Designing a nanobody against fish interleukin-8

The target, interleukin-8 from a teleost fish: MCLKLESRVIPQNSLRSVEIFPKGSHCKNTEVIAGLVSGEKICLNPQTMWVKKLIRFIEKKEKMIRKA

The starting nanobody: QVQLVESGGGSVQAGGSLRLSCAASGNTFSIFNVGWFRQAPGKEREGVAALAEFDGTTYYADSVKGRFTVSLDNAKNTVYLQMNSLKPEDTALYYCAARVIRFQGRRVLLSNYDYWGQGTQVTVSA

A model of the two together, with the target as the first chain:
Amino acid sequence: MCLKLESRVIPQNSLRSVEIFPKGSHCKNTEVIAGLVSGEKICLNPQTMWVKKLIRFIEKKEKMIRKA
Amino acid sequence: QVQLVESGGGSVQAGGSLRLSCAASGNTFSIFNVGWFRQAPGKEREGVAALAEFDGTTYYADSVKGRFTVSLDNAKNTVYLQMNSLKPEDTALYYCAARVIRFQGRRVLLSNYDYWGQGTQVTVSA
């Protein structure tokens, strides 16, 4: 459950995990939670272009891995 | 299991150029990004350049900005480091390294730089 969104671009070297909770019966809006190298977890703003690109890239990779 | 092989190293006079290649094989679908690193004798390994494939963002160490360019080959699975205006202080063993992506349900894990090539020597003489 995200209370505040981070809209700034996170340096990619700081990212260690991403959890994507799609819009659905559980959540009204898509939530994207990033885990940082520090151990901190933050909610990314899914409306920012860099987050959209990240999500699209992850989804593309998932599809390619499943086909392989 | 990702394998990385560097090539393109060699000896060159100051002011010269070299292009390094990092060819990836194995589970290349899993690659999140590739970075270039270097290590001179008696010094710690340092990051030189990196490319984030998802948005095209590049990073360069201050010592190489404007002289080095990292790029991804459209043909696939090869990252290049174009090195121009080389200086003797650029002499080092150059490595490429990869971070990979793993899926655990909705959780996506991005590794540290866990996959490394053997390195390619670059020697720049005065």

The site combines an exposed strand around target Arg16 to Phe21, a helix running from Trp50 to Ile65, and a short turn at Gln12 and Asn13. All structures here are computed, and every binding effect is a prediction drawn from them rather than a measurement.

Numbering is sequential along each chain, not by an antibody scheme. Mutated residues belong to the binder, and the residues they touch belong to the target. Each variant is compared with its parent, the best design so far.

Q: Phe32 rests on target Leu54 and Phe57, and Val108 on Val18 and Ile58. Is it true that Phe32 to Tyr with Val108 to Thr would leave binding unaffected?

A: Yes, predicted binding is essentially unaffected, and the parent stays. Tyr32 keeps only Phe57. Thr108, shaped much like valine, keeps both contacts and the backbone hydrogen bond to Val18.

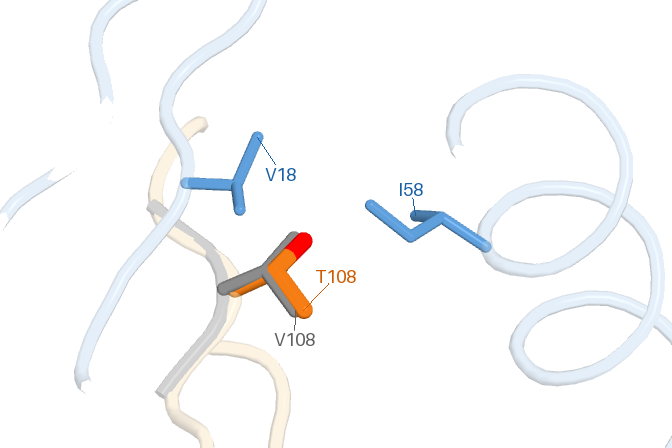
Val108 to Thr beside Val18 and Ile58, with the old side chain gray, the new one orange and target residues blue. Each close-up shows one of several predicted models, with close polar atoms joined by dashes; the text counts only contacts that most of the models share.

Q: Glu53, in CDR2, lies against target Phe57. Does Glu53 to Val disrupt association?

A: No, modeled association is about the same. Valine also touches Phe57, so the charge seems dispensable.

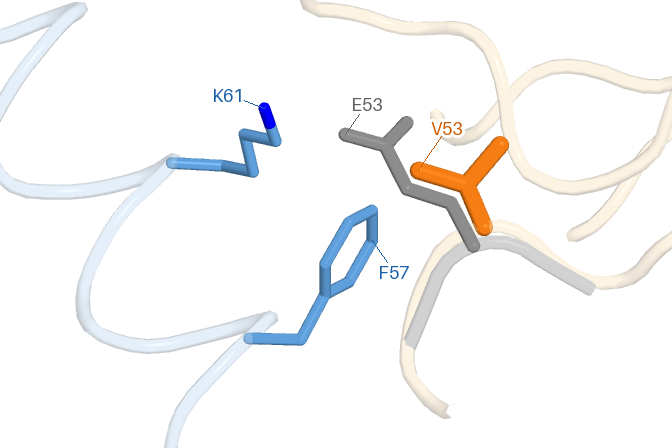
Glu53 to Val near target Phe57 and Lys61.

Q: Is Phe32 to Tyr alone, at the CDR1 contact with target Leu54 and Phe57, worth synthesizing for tighter binding?

A: Probably not; predicted binding looks unchanged. The ring again keeps Phe57 and leaves Leu54, and the hydroxyl finds no target partner.

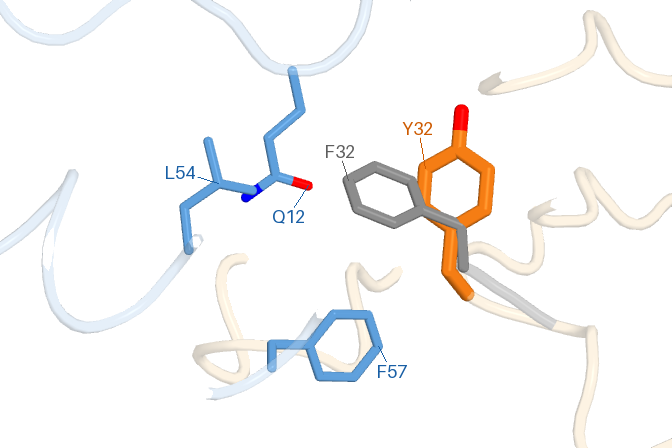
Phe32 to Tyr with target Gln12, Leu54 and Phe57.

Q: Ile31 hydrogen-bonds through its backbone to target Lys61, Asn33 touches Gln12, and Leu109 grazes Arg16 and Ser17. Would Ile31 to Thr, Asn33 to Leu and Leu109 to Tyr bind weaker than the parent, or stronger?

A: Weaker, by prediction. Tyr109 settles on Ser17, but Thr31 and Leu33 hardly reach the target. Their lost contacts may explain it, though no mutation is isolated.

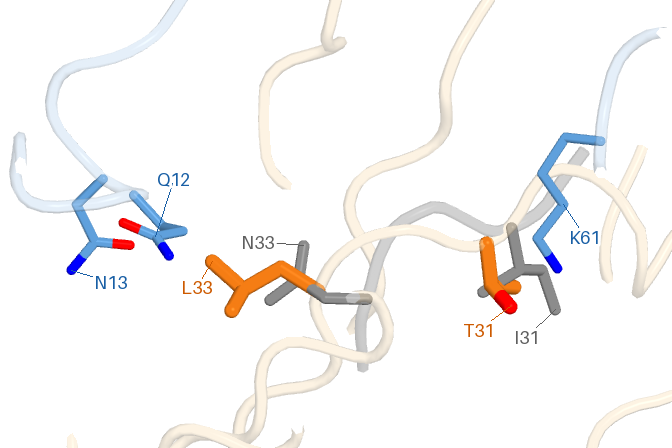
Ile31 to Thr and Asn33 to Leu near target Gln12, Asn13 and Lys61.

Q: Phe29 covers target Met64 and Ala68, while Leu109 skims the strand. How do Phe29 to Leu and Leu109 to Glu affect affinity?

A: There is no discernible predicted effect. Leu29 loses Ala68 but keeps Met64 and its backbone bond to Lys61. Glu109 stays peripheral, forming no salt bridge with Arg16.

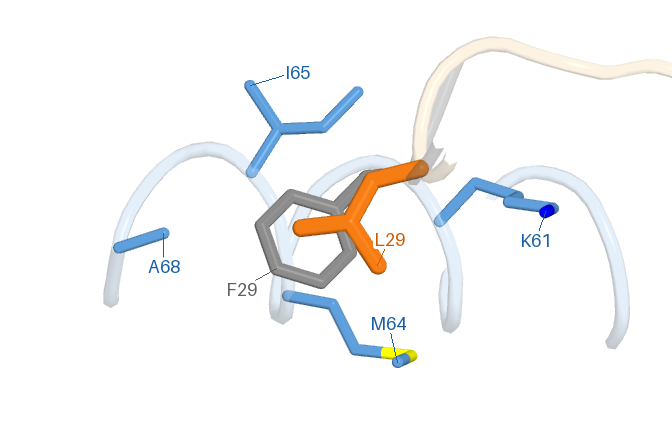
Phe29 to Leu beside target Lys61, Met64, Ile65 and Ala68.

Q: Phe103, in CDR3, lies across target Ile58, Lys61, Glu62 and Ile65. With Phe103 to Asn, does the binder become less sticky?

A: Yes, it is expected to be less sticky. Asparagine retains only Glu62, probably being too small and polar to cover the two isoleucines.

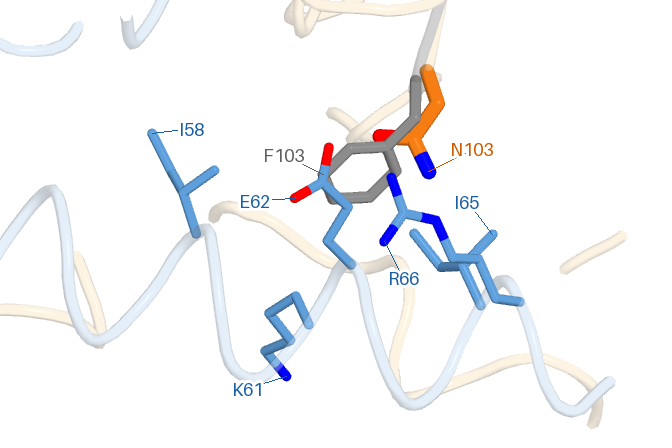
Phe103 to Asn against target Ile58, Lys61, Glu62 and Ile65.

Q: Glu53 touches target Phe57, Arg107 forms a salt bridge with Glu19, and Val108 sits on Val18 and Ile58. Would Glu53 to Leu, Arg107 to Lys and Val108 to Glu leave binding unaffected?

A: No, predicted binding drops sharply. Leu53 keeps Phe57, but Lys107 loses the bridge and lies near target Lys41. Glu108 is a likely suspect, since it brings a negative charge into a greasy spot close to target Glu62.

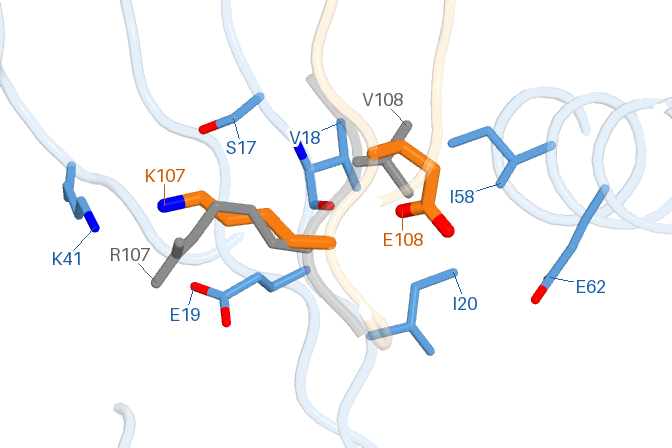
Val108 to Glu and Arg107 to Lys near target Val18, Glu19, Lys41, Ile58 and Glu62.

Q: Leu110 contacts target Leu15 and Arg16, and Glu53 contacts Phe57. Does Glu53 to Leu with Leu110 to Phe disrupt association?

A: No, modeled association improves, and this variant becomes the parent. Phe110 keeps the backbone bond to Arg16 and extends to Ser17 and Val18, while Leu53 stays on Phe57. The ring's wider coverage plausibly helps, but the two mutations share the credit.

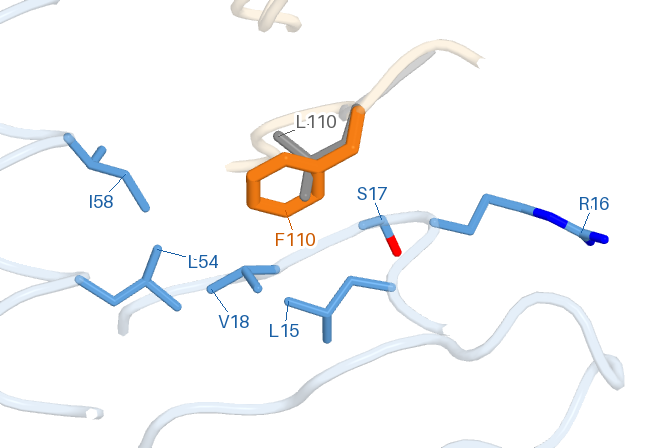
Leu110 to Phe beside target Leu15, Arg16, Ser17 and Val18.

Q: Ile101 leans on target Lys61. Is Ile101 to Met worth synthesizing for tighter binding?

A: Yes, likely so: predicted binding improves, and Met101 is carried forward. The longer, flexible side chain reaches Phe57 as well, probably filling space along the helix. Binder Arg106 also gains a backbone bond to target Ile20.

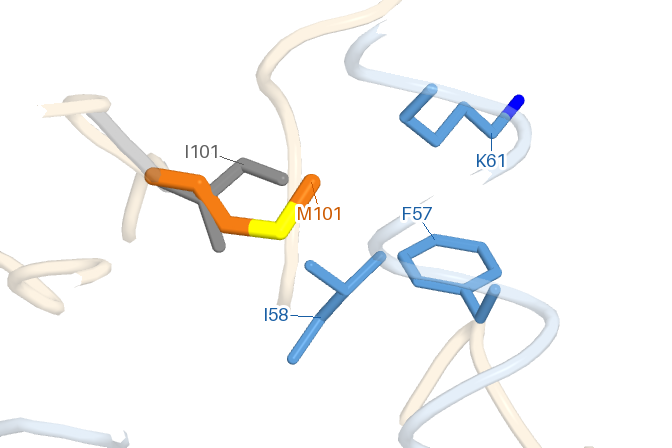
Ile101 to Met with target Phe57, Ile58 and Lys61.

Q: Phe29 now lies on target Met64 and Ile65, Leu109 grazes the strand, and Phe110 spans Leu15 to Val18. Would Phe29 to Arg, Leu109 to Phe and Phe110 to Tyr bind weaker or stronger?

A: Much weaker, in the model. Arg29 trades Ile65 for Ala68 and hydrogen bonds to the helix, Phe109 touches Ser17, and Tyr110 keeps the old contacts. Binder Arg99, however, loses its bonds to the backbone of target Gln12 and Leu15, which may account for the drop.

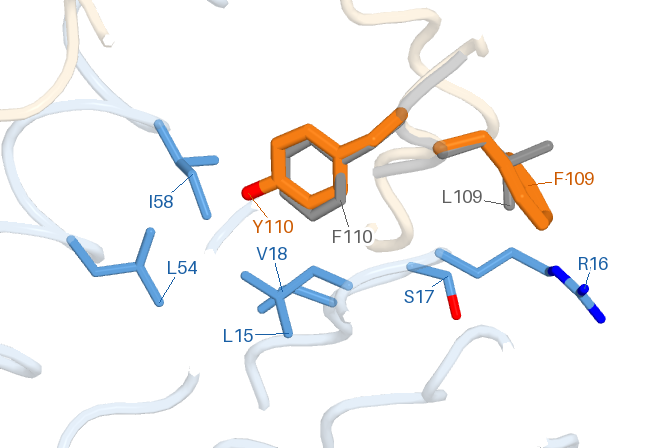
Phe110 to Tyr and Leu109 to Phe along target Leu15 to Val18.

Q: Binder Phe54 touches target Gln12, Trp50, Lys53, Leu54 and Phe57, and Arg107 pairs with Glu19. Evaluate the effect of Phe54 to Asn with Arg107 to Lys.

A: Predicted affinity hardly moves. The salt bridge and much of the packing go, but binder Asn54, Asp55 and Tyr59 all hydrogen-bond to target Gln12, perhaps in compensation.

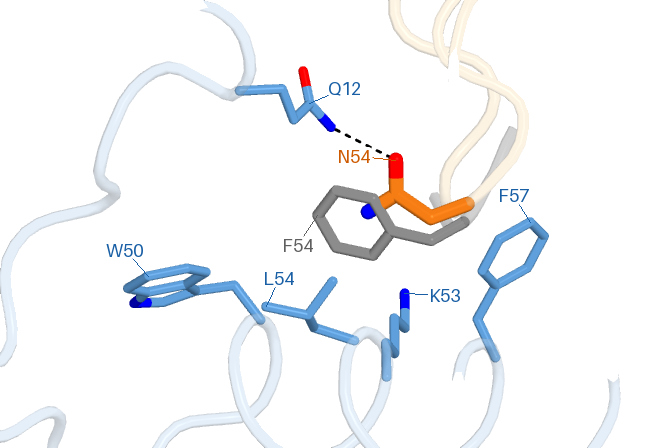
Phe54 to Asn near target Gln12, Trp50, Lys53, Leu54 and Phe57.

Q: Asn33 only brushes target Gln12, Ala50 has no steady contact, and Leu109 skims Arg16 and Ser17. Do Asn33 to Gly, Ala50 to Asn and Leu109 to Asn make the binder less sticky?

A: No, it is predicted to be stickier, and all three enter the parent. Asn50 hydrogen-bonds to Gln12, and binder Phe32 gains target Gln12 and Leu15. Gly33 and Asn109 remain marginal. A better fit around Gln12 is the likely reason, though no single mutation can be credited.

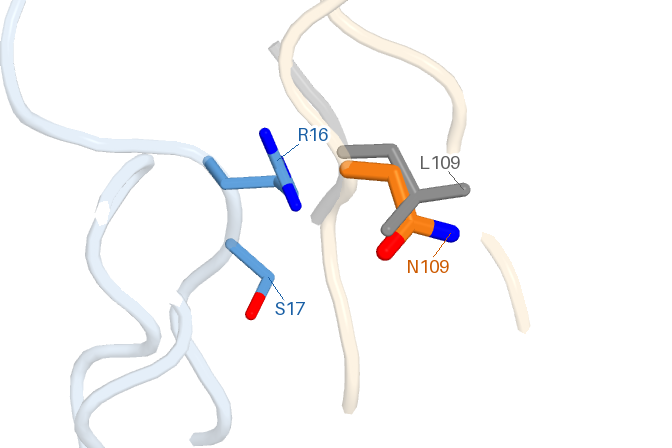
Leu109 to Asn beside target Arg16 and Ser17.

Q: Phe29 covers target Met64 and Ile65, Arg106 rests on Phe21, and Phe110 lines the strand. Is it true that Phe29 to Asp, Arg106 to Ile and Phe110 to Tyr would leave binding unaffected?

A: No, predicted binding drops. Asp29 gains a salt bridge with Lys61 but loses Ile65, while the other two keep their contacts. Both variants with Tyr110 also put a charge at 29, so either could be responsible.

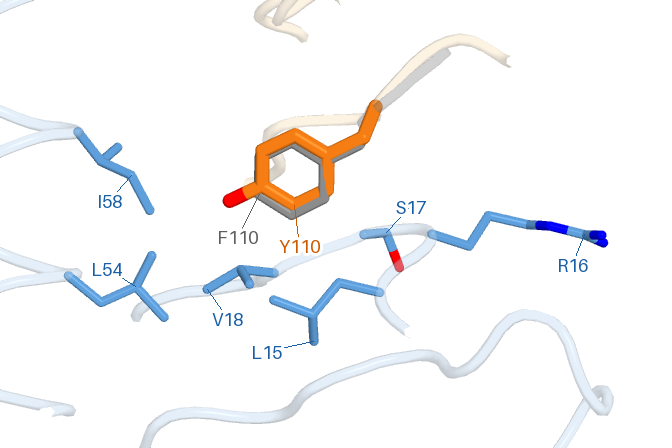
Phe110 to Tyr with target Leu15 to Val18, Leu54 and Ile58.

Q: Phe103 now contacts target Ile58, Glu62 and Ile65. Does Phe103 to Tyr disrupt association?

A: No, modeled association is unaffected. Tyrosine keeps that packing and adds hydrogen bonds to the helix backbone without evident benefit. Given the asparagine result, the ring appears to be what counts.

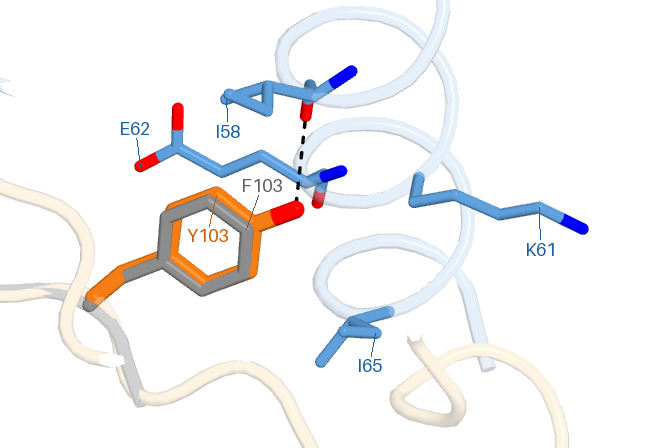
Phe103 to Tyr against target Ile58, Lys61, Glu62 and Ile65.

Q: Phe32 now nestles among target Gln12, Leu15, Leu54 and Phe57. Is Phe32 to Leu worth synthesizing?

A: No, it is expected to bind worse. Leucine keeps only Gln12, and binder Asn50 loses its bond to that residue. Since tyrosine was tolerated earlier, an aromatic ring seems necessary to reach Phe57.

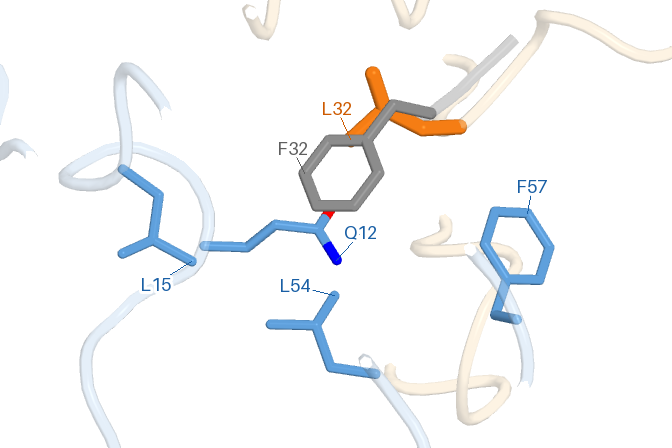
Phe32 to Leu among target Gln12, Leu15, Leu54 and Phe57.

Q: Binder Phe54 lies on target Trp50, Lys53, Leu54 and Phe57. Would Phe54 to Ile bind weaker or stronger?

A: Weaker, the model suggests. Isoleucine trades Trp50 for Gln12, binder Phe32 loses target Leu15 and Leu54, and the Asn50 bond disappears. Unlike the asparagine tried in an earlier parent, isoleucine has no side-chain hydrogen bond to offer in return.

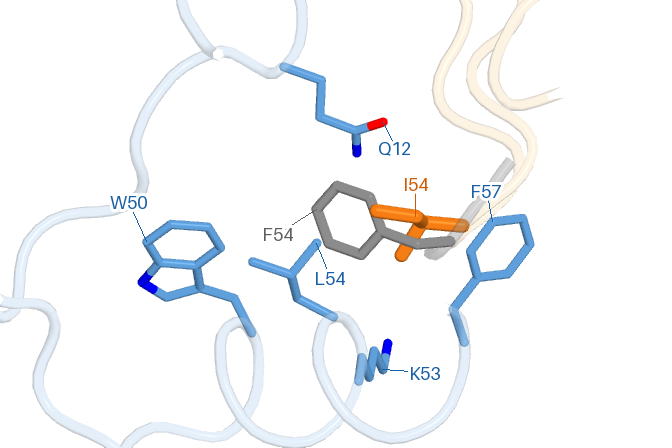
Phe54 to Ile near target Gln12, Trp50, Lys53, Leu54 and Phe57.

Q: Phe29 sits on target Met64 and Ile65, and Phe110 on Leu15 to Val18. What do Phe29 to His and Phe110 to Lys do to affinity?

A: Predicted affinity falls steeply. His29 keeps only Met64. Lys110 hydrogen-bonds to Gln12 but stops packing on Arg16, Ser17 and Val18, and the Asn50 bond is lost. A charge probably suits this largely nonpolar spot poorly, though His29 may contribute.

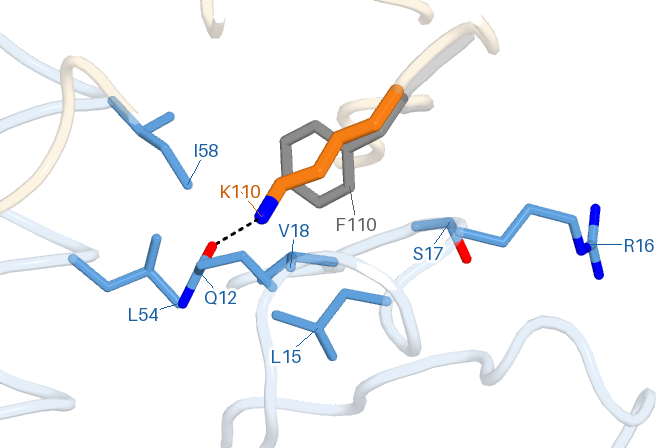
Phe110 to Lys with target Gln12 and Leu15 to Val18.

Q: Gly105 scarcely reaches target Glu62. With Gly105 to Arg, does the binder become less sticky?

A: No, it is predicted to be about equally sticky. Arginine makes no steady contact with the target, even with a glutamate nearby.

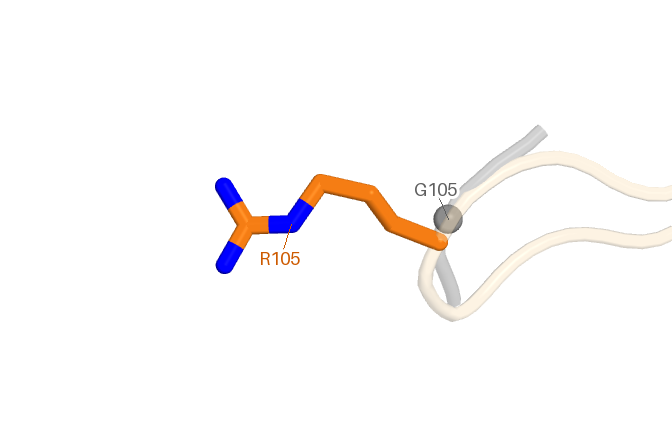
Gly105 to Arg, with no target residue close enough to draw.

Q: Tyr113 hydrogen-bonds to target Gln12 and Asn13 and rests on Asn13. Would Tyr113 to Leu leave binding unaffected?

A: No, predicted binding drops. Leucine makes no steady contact, and binder Asn50 also releases Gln12. The tyrosine probably helps hold this polar network together.

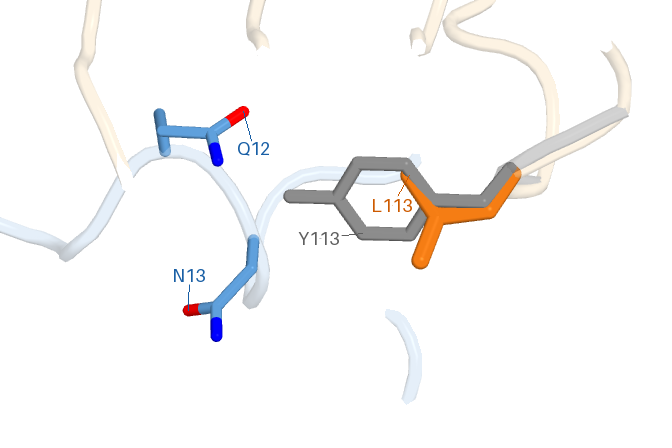
Tyr113 to Leu near target Gln12 and Asn13.

The best design carries Asn33 to Gly, Ala50 to Asn, Glu53 to Leu, Ile101 to Met, Leu109 to Asn and Leu110 to Phe. It is predicted to bind far better than the start, with a confidently modeled interface.

Its sequence: QVQLVESGGGSVQAGGSLRLSCAASGNTFSIFGVGWFRQAPGKEREGVANLALFDGTTYYADSVKGRFTVSLDNAKNTVYLQMNSLKPEDTALYYCAARVMRFQGRRVNFSNYDYWGQGTQVTVSA

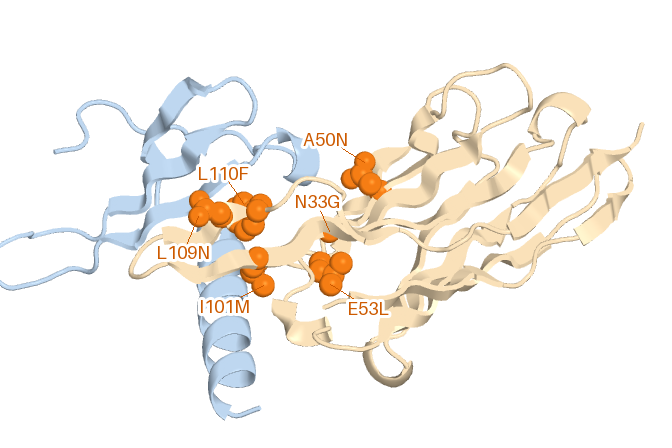
The final complex, target pale blue and binder pale orange, with side chains changed from the start as orange spheres.

Along the target helix, the predictions favor broad hydrophobic coverage: aromatic rings at binder 32 and 103, methionine at 101, and phenylalanine over isoleucine at 54. Along the strand, they favor backbone pairing through binder 106, 108 and 110, with a small uncharged side chain at 108 and phenylalanine at 110. Around target Gln12 and Asn13, they favor hydrogen-bonding partners, here Asn50, Arg99 and Tyr113.

Binder positions 53, 105 and 109 appear more forgiving. The predictions argue against giving up the rings at 32, 103 or 113. They also caution against charges at 29, 108 or 110 and tyrosine at 110, although those appear only alongside other mutations.